# Nanobody design against a HicB family antitoxin

The target is a bacterial type II toxin-antitoxin system HicB family antitoxin: MGDQERYDISEVSLKPSLLTVIIFPDSGRYVAKCPELDLATEMDTPHEAVEAIVQMLKEYAEDYHSREEMFARSPNRAHHKPYIDVLLECKTDWDIQELLEIKYGHLHLQPVSTGVA

The starting nanobody, numbered sequentially rather than by an antibody scheme: QVKLEESGGGSVQAGGSLRLSCAASGHTGGIKSMGWFRQVPGKEREGVARIERGVGIPWYADSVRDRFTISQDNAKNTVYLQMNSLKLEDTAIYYCTLLQYVPGLPGISERVWGQGTQVTVSS

Here is the predicted structure of the unmutated complex.
């Protein structure tokens, strides 16, 4: 099959942005949200929020891996596995953050009344 | 074709400073990020610092945090690496690199490498 010759450098070292991190201000702090894995955190600065969500991604991937049978039975989490597999291949926090597409501030819809507690 | 022009490498005594520069031209997609990797012969390249073009969020390897500063001049498509308090272990070939978006492939980037510049720190 032609698909087995794909050990190549993938011609051009393509780097997909596997995951999305949306950063927006909220009440004087900053929320970082990864919708693909349903993760969110809040910190005092955008940089701290990105760092925190990178740690959450790392911890979630490790937890998922350690309890994969449990997650495989969850209809809401089984589809996370392809993302987890890529995250587990990362050796450093640097590698993880390179998988991110970071989007900023244009989520004006986030302050909609339904989401405000 | 994308061209990365690196400058600023050289030799310095431990505790000293150097500033690297790298200018990009010829890219066909938008630049996602620019930054620096380094390589000691016989070892794998390791990331040093990078900065995202949109928001300008810098990212540093733990070994250089608080000693190195990355900055950018987006009008010139240029990134700078200010290296302070240099240590013997900072001796390496420093490679400028960028990620550019691939037109027509949303969320896909292509990495491009410079030729590298030697930084040597001596006691």
């Amino acid at each position: 099959m032609g698909d087995q010759e794909r050990y190549d450098i993938s011609e051009v070292s393509l780097k997909p942005s596997l995951l999305t991190v949306i950063i927006f201000p909220d009440s004087g702090r900053y929320v970082a949200k990864c919708p693909e894995l349903d993760l969110a955190t809040e910190m005092d600065t955008p940089h701290e929020a990105v760092e925190a969500i990178v740690q959450m991604l790392k911890e979630y991937a490790e937890d998922y891996h350690s309890r994969e049978e449990m997650f495989a039975r969850s209809p809401n989490r089984a589809h996370h596995k392809p993302y987890i597999d890529v995250l587990l291949e990362c050796k450093t926090d640097w590698d993880i953050q390179e998988l991110l597409e970071i989007k900023y501030g244009h989520l004006h819809l986030q302050p909609v009344s339904t989401g405000v507690a | 074709q994308v061209k990365l022009e690196e400058s600023g490498g050289g030799s310095v005594q431990a505790g000293g400073s150097l500033r690297l520069s790298c200018a990009a031209s010829g890219h066909t997609g938008g630049i996602k990020s620019m930054g620096w990797f380094r390589q000691v012969p016989g070892k794998e390249r390791e990331g040093v610092a990078r900065i995202e073009r949109g928001v300008g969020i810098p990212w540093y390897a733990d070994s250089v945090r608080d000693r190195f500063t990355i900055s950018q001049d987006n009008a010139k498509n240029t990134v700078y690496l200010q290296m302070n308090s240099l240590k013997l272990e900072d001796t390496a070939i420093y490679y400028c690199t960028l990620l550019q978006y691939v037109p027509g492939l949303p969320g896909i980037s292509e990495r491009v490498w410079g030729q590298g510049t030697q930084v040597t720190v001596s006691s």

All structures and effects on binding here are computed predictions, not measurements.

## 1. Position 55

Changing the binder's valine 55 to leucine, in CDR2, leaves the ranking about the same. Both side chains rest against the target's Tyr104, and the extra carbon finds no new partner. The starting design remains the running best.

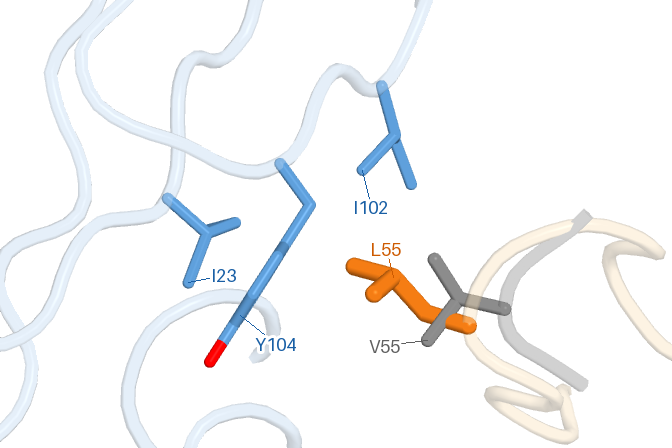
Valine 55 to leucine near the target's Ile23, Ile102 and Tyr104, with the old side chain gray, the new one orange and target residues blue. Dashes in these pictures mark polar contacts in a single prediction; the text follows the consensus of the predictions, so the two can differ.

## 2. Positions 59 and 99

Tryptophan 59 to asparagine in CDR2, with leucine 99 to tyrosine in CDR3, ranks lower and is dropped. Trp59 lies across the target's helical residues Val50, Glu51, Val54, Trp94 and Gln97, while Leu99 meets its Lys15. The candidate cannot be placed reliably on the target. Small, polar asparagine probably covers that broad surface poorly, although Tyr99 may share the blame.

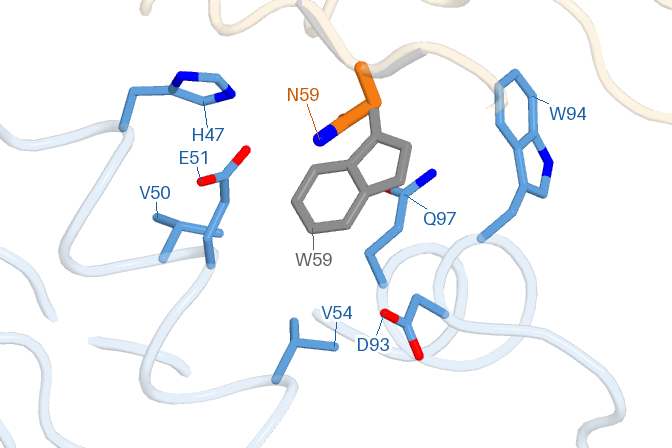
Tryptophan 59 to asparagine, laid onto the earlier pose, near the target's Val50, Glu51, Trp94 and Gln97.

## 3. Position 55

Valine 55 to threonine is predicted to improve binding and becomes the running best. Threonine keeps the contact with the target's Tyr104 and also packs against Ile102 and Lys103. It has valine's branched shape with a hydroxyl in place of a methyl, which may suit a partly exposed strand better than leucine's added bulk.

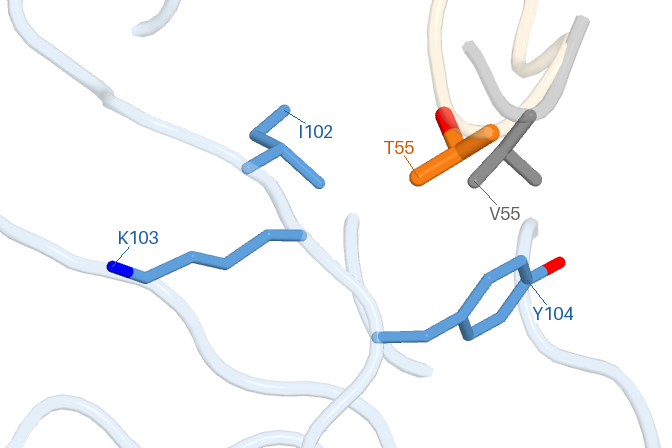
Valine 55 to threonine beside the target's Ile102, Lys103 and Tyr104.

## 4. Position 32

In CDR1, lysine 32 to leucine is predicted to be harmful. The lysine hydrogen-bonds to the target's Ser17 and Leu100 backbone and forms a salt bridge with its Glu101. Leucine can do none of this and makes no lasting contact. A new salt bridge from the binder's Arg45 to the target's Glu11 apparently fails to compensate, and Lys32 stays.

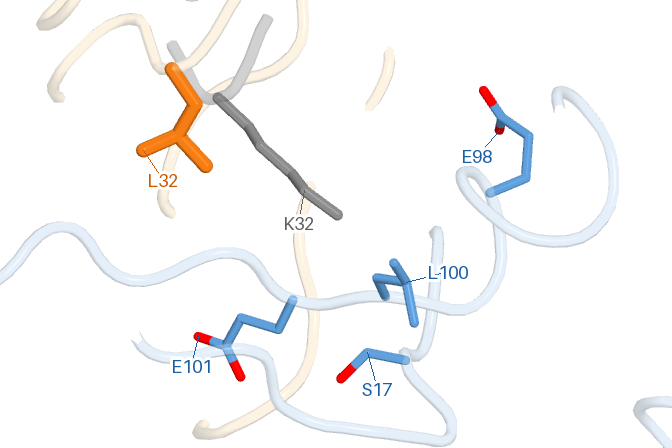
Lysine 32 to leucine with the target's Ser17, Glu98, Leu100 and Glu101.

## 5. Positions 52 and 107

The candidate combining glutamate 52 to leucine in CDR2 and glycine 107 to serine in CDR3 ranks far lower and is discarded. In the running best, Glu52 packs against the target's Ile102, and Gly107 bonds backbone to backbone with its Ser17. With both replaced, no dependable binding arrangement emerges. The old contacts do not explain so large a drop or show which replacement causes it.

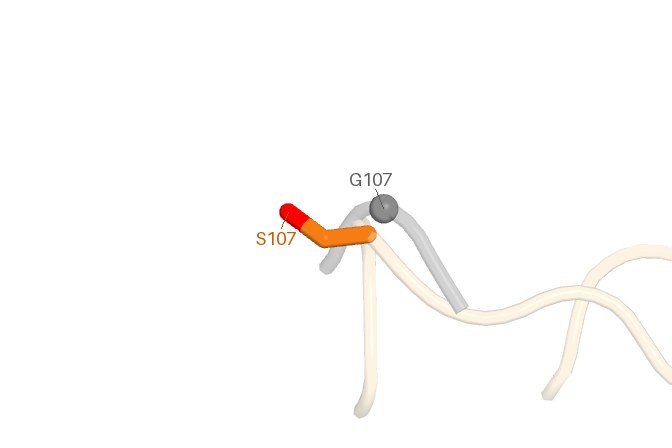
Glycine 107 to serine, with no target residue close enough to be drawn.

## 6. Position 101

Tyrosine 101 to arginine, in CDR3, is predicted to be harmless but no help, so tyrosine stays. The tyrosine packs against and hydrogen-bonds to the target's Glu101. Arginine forms a salt bridge with that glutamate while the binder's Lys32 loses its own, so the exchange seems to break even.

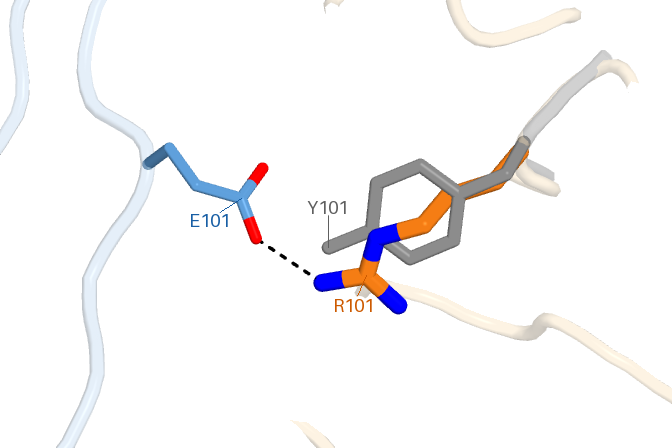
Tyrosine 101 to arginine next to the target's Glu101.

## 7. Positions 107 and 109

Together, glycine 107 to glutamate and serine 109 to glutamine are predicted to impair binding, and neither is kept. The original CDR3 residues pair through their backbones with the target's Ser17 and Lys15, respectively. Glu107 only grazes Lys15 and Pro16, while Gln109 moves its backbone bond to Ser13 and also hydrogen-bonds to Ser17. The binder's Ile108 loses the target's Pro16 as well, suggesting that the loop slips out of register.

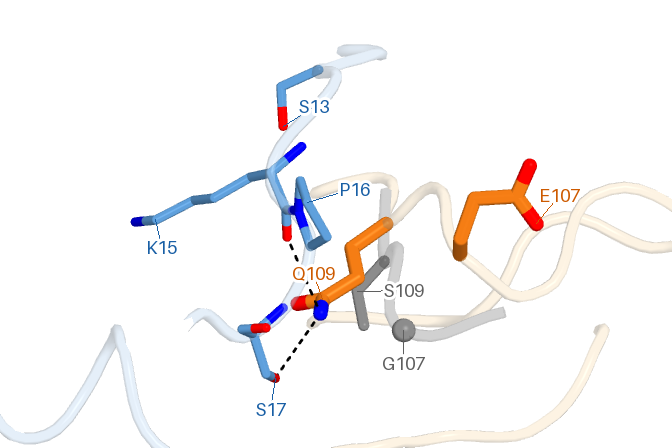
Serine 109 to glutamine and glycine 107 to glutamate along the target's Ser13, Lys15, Pro16 and Ser17.

## 8. Position 50

With arginine 50 to glutamate in CDR2, the candidate ranks far lower and is rejected. The arginine lies against the target's Trp94, Gln97 and Glu98 and forms a salt bridge with the last. Without it, the binder's placement becomes uncertain. Glutamate probably both forfeits that packing and brings a repelling charge toward Glu98.

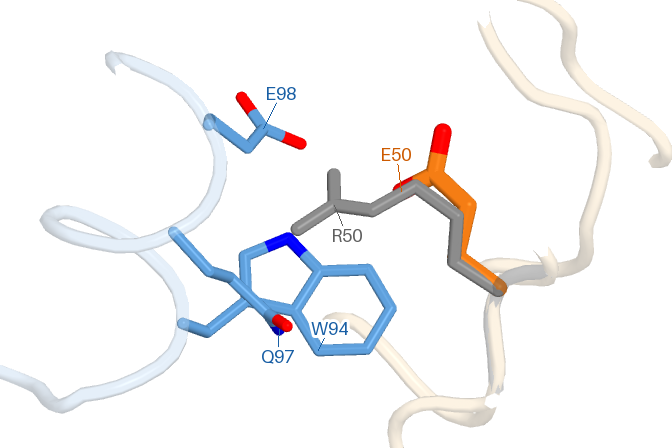
Arginine 50 to glutamate, laid onto the earlier pose, beside the target's Trp94, Gln97 and Glu98.

## 9. Positions 107 and 108

Glycine 107 to threonine plus isoleucine 108 to leucine makes little difference to the ranking, and the running best stands. Thr107 retains the backbone bond to the target's Ser17, and Leu108 covers its Leu14 and Pro16 as isoleucine does. Glycine is therefore not essential here, and preserving the backbone pairing seems to matter more.

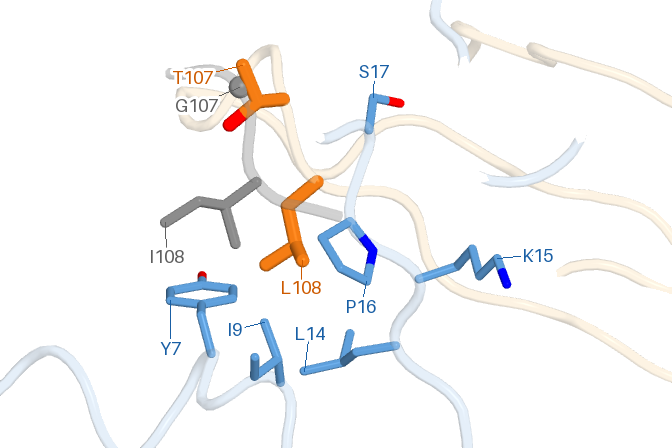
Isoleucine 108 to leucine and glycine 107 to threonine near the target's Leu14, Lys15, Pro16 and Ser17.

## 10. Position 101

Tyrosine 101 to histidine ranks lower and is not adopted. Histidine hardly reaches the target's Glu101, giving up tyrosine's hydrogen bond and packing. The binder's Lys32 also loses its salt bridge there, and Pro58 its backbone bond to the target's His47. Since arginine is tolerated, the position seems to need a hydrogen-bond donor with enough reach.

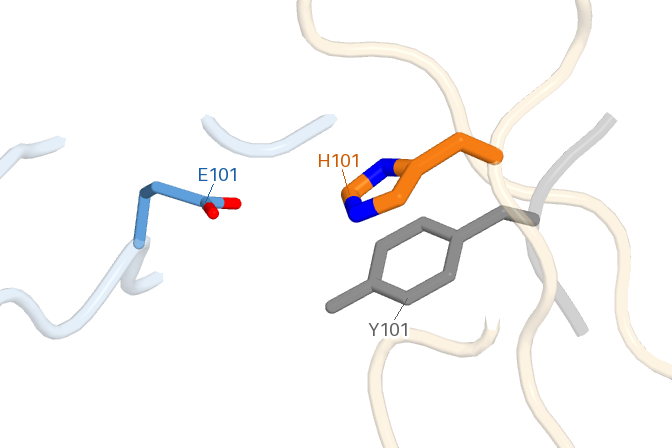
Tyrosine 101 to histidine next to the target's Glu101.

## 11. Positions 109 and 111

Serine 109 to leucine and arginine 111 to histidine, both in CDR3, are jointly predicted to be harmful and are dropped. Their backbone bonds to the target's Lys15 and Ser13 survive, and both new side chains pack against Lys15. However, Arg111's salt bridge to the target's Glu98 disappears, and the binder's Lys32 loses its bonds to Ser17 and Glu101. Disturbance around Lys32 may contribute, but neither replacement is tested alone.

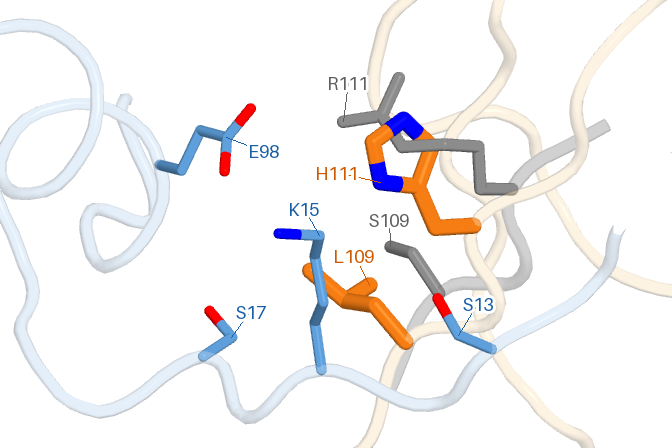
Arginine 111 to histidine and serine 109 to leucine with the target's Ser13, Lys15, Ser17 and Glu98.

## 12. Positions 110 and 111

Pairing glutamate 110 to leucine with arginine 111 to threonine ranks higher, giving a new running best. Glu110 only brushes the target's Ser13 and Leu14, whereas leucine packs against its Val12. Thr111 keeps the backbone bond to Ser13, shedding both arginine's salt bridge with Glu98 and its like-charge proximity to Lys15. The binder's Lys32 trades its Glu101 salt bridge for a bond to the target's Glu98 backbone. New packing and reduced repulsion could each help, and Arg111's salt bridge appears dispensable.

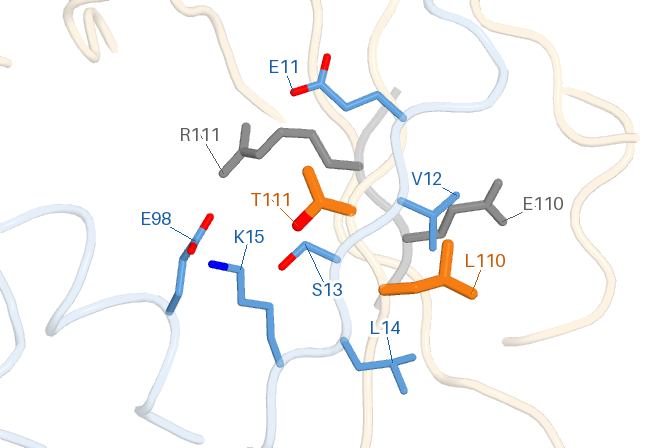
Arginine 111 to threonine and glutamate 110 to leucine near the target's Val12, Ser13, Leu14, Lys15 and Glu98.

## 13. Position 101

On this updated design, tyrosine 101 to arginine is again predicted to be neutral. A salt bridge to the target's Glu101 replaces the hydrogen bond and packing, and the binder's Trp113 loses contact with the target's Glu11. Either side chain seems to satisfy Glu101, and tyrosine is retained.

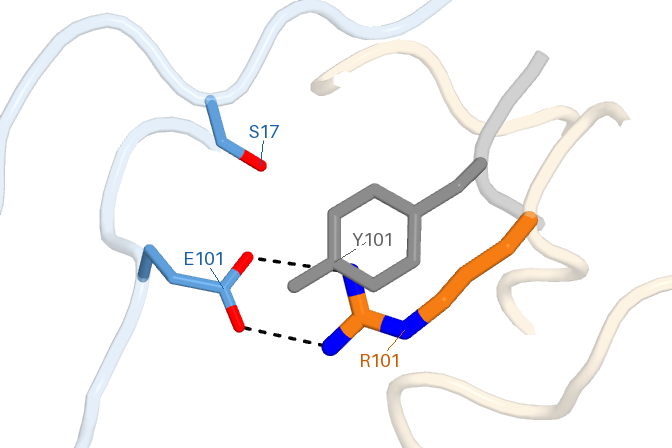
Tyrosine 101 to arginine with the target's Ser17 and Glu101.

## 14. Position 52

Glutamate 52 to tryptophan is predicted to be helpful and joins the running best. Where glutamate packs only against the target's Ile102, the indole ring also reaches Val50 and Gln97. The binder's Arg50 switches from packing against Gln97 to hydrogen-bonding with it. A broad ring likely fills this largely nonpolar spot between helices and strand better than a carboxylate does.

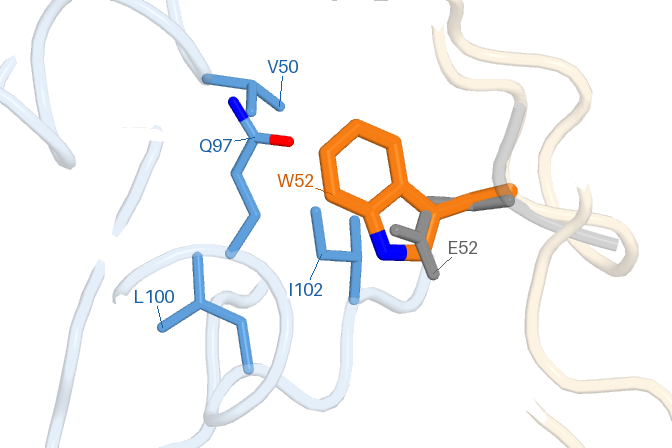
Glutamate 52 to tryptophan among the target's Val50, Gln97, Leu100 and Ile102.

## 15. Positions 58 and 110

Proline 58 to histidine in CDR2, with leucine 110 to tyrosine in CDR3, ranks higher, and both are carried forward. His58 packs against the target's His47 as proline does and adds a hydrogen bond to it through the binder's backbone. Tyr110 gives up leucine's packing on the target's Val12 and Leu14, merely skimming Ser13 and Leu14, while the binder's Gly107 gains a further bond to Ser17. The contacts hint at His58 as the source of the gain, but no candidate isolates it.

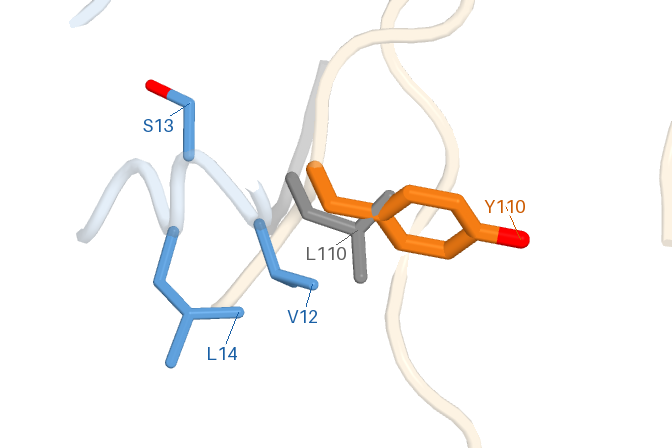
Leucine 110 to tyrosine near the target's Val12, Ser13 and Leu14.

## 16. Position 50

Arginine 50 to glycine is predicted to impair binding severely, so arginine stays. Removing the side chain eliminates packing on the target's Trp94, the hydrogen bond to Gln97 and the salt bridge with Glu98, and no trustworthy complex is found. Because glycine adds no negative charge, losing arginine's own contacts appears sufficient to explain the drop.

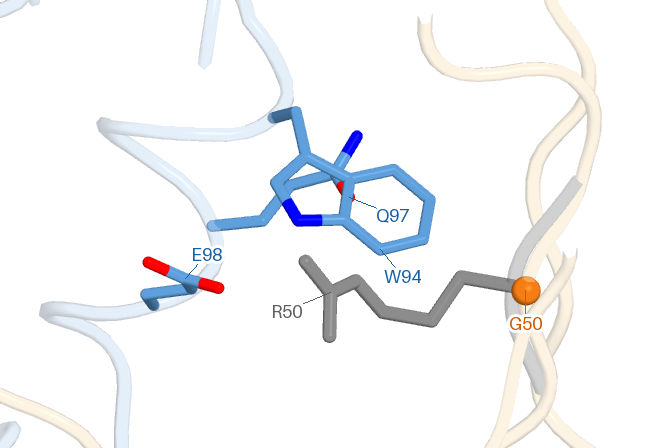
Arginine 50 to glycine, laid onto the earlier pose, beside the target's Trp94, Gln97 and Glu98.

## The final design

Candidate 15 is the overall best, ranking far higher than the start with a confidently predicted interface. It carries Trp52, Thr55, His58, Tyr110 and Thr111.

Its sequence: QVKLEESGGGSVQAGGSLRLSCAASGHTGGIKSMGWFRQVPGKEREGVARIWRGTGIHWYADSVRDRFTISQDNAKNTVYLQMNSLKLEDTAIYYCTLLQYVPGLPGISYTVWGQGTQVTVSS

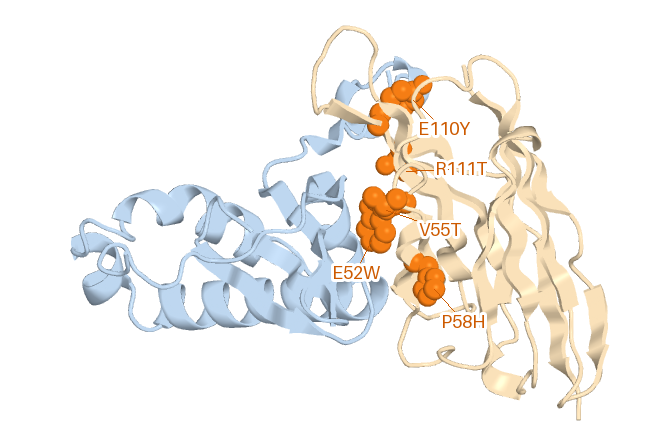
The final complex, with the target pale blue, the binder pale orange and side chains that differ from the start as orange spheres.

## What this target wants

Against the target's helices, the predictions favor a long, positive Arg50 engaging Trp94, Gln97 and Glu98, with large aromatics nearby. The binder's Trp52 spans Val50, Gln97 and Ile102, and its Trp59 covers Glu51, Trp94 and Gln97. Small, polar Thr55 suits the target's strand at Tyr104.

They also favor long hydrogen-bond donors: Lys32 for the target's Ser17 and Leu100 backbone, and tyrosine or arginine at binder position 101 for its Glu101. CDR3 is best kept paired with the target's backbone at Lys15 and Ser17, with an aliphatic residue at 108 over Leu14 and Pro16. His58 and uncharged residues at 110 and 111 are favored too, though only tested in pairs.

The predictions argue against removing or reversing Arg50's charge, a nonpolar residue at 32 and histidine at 101. Less certainly, since they come from paired replacements, they discourage shrinking Trp59 or enlarging Ser109.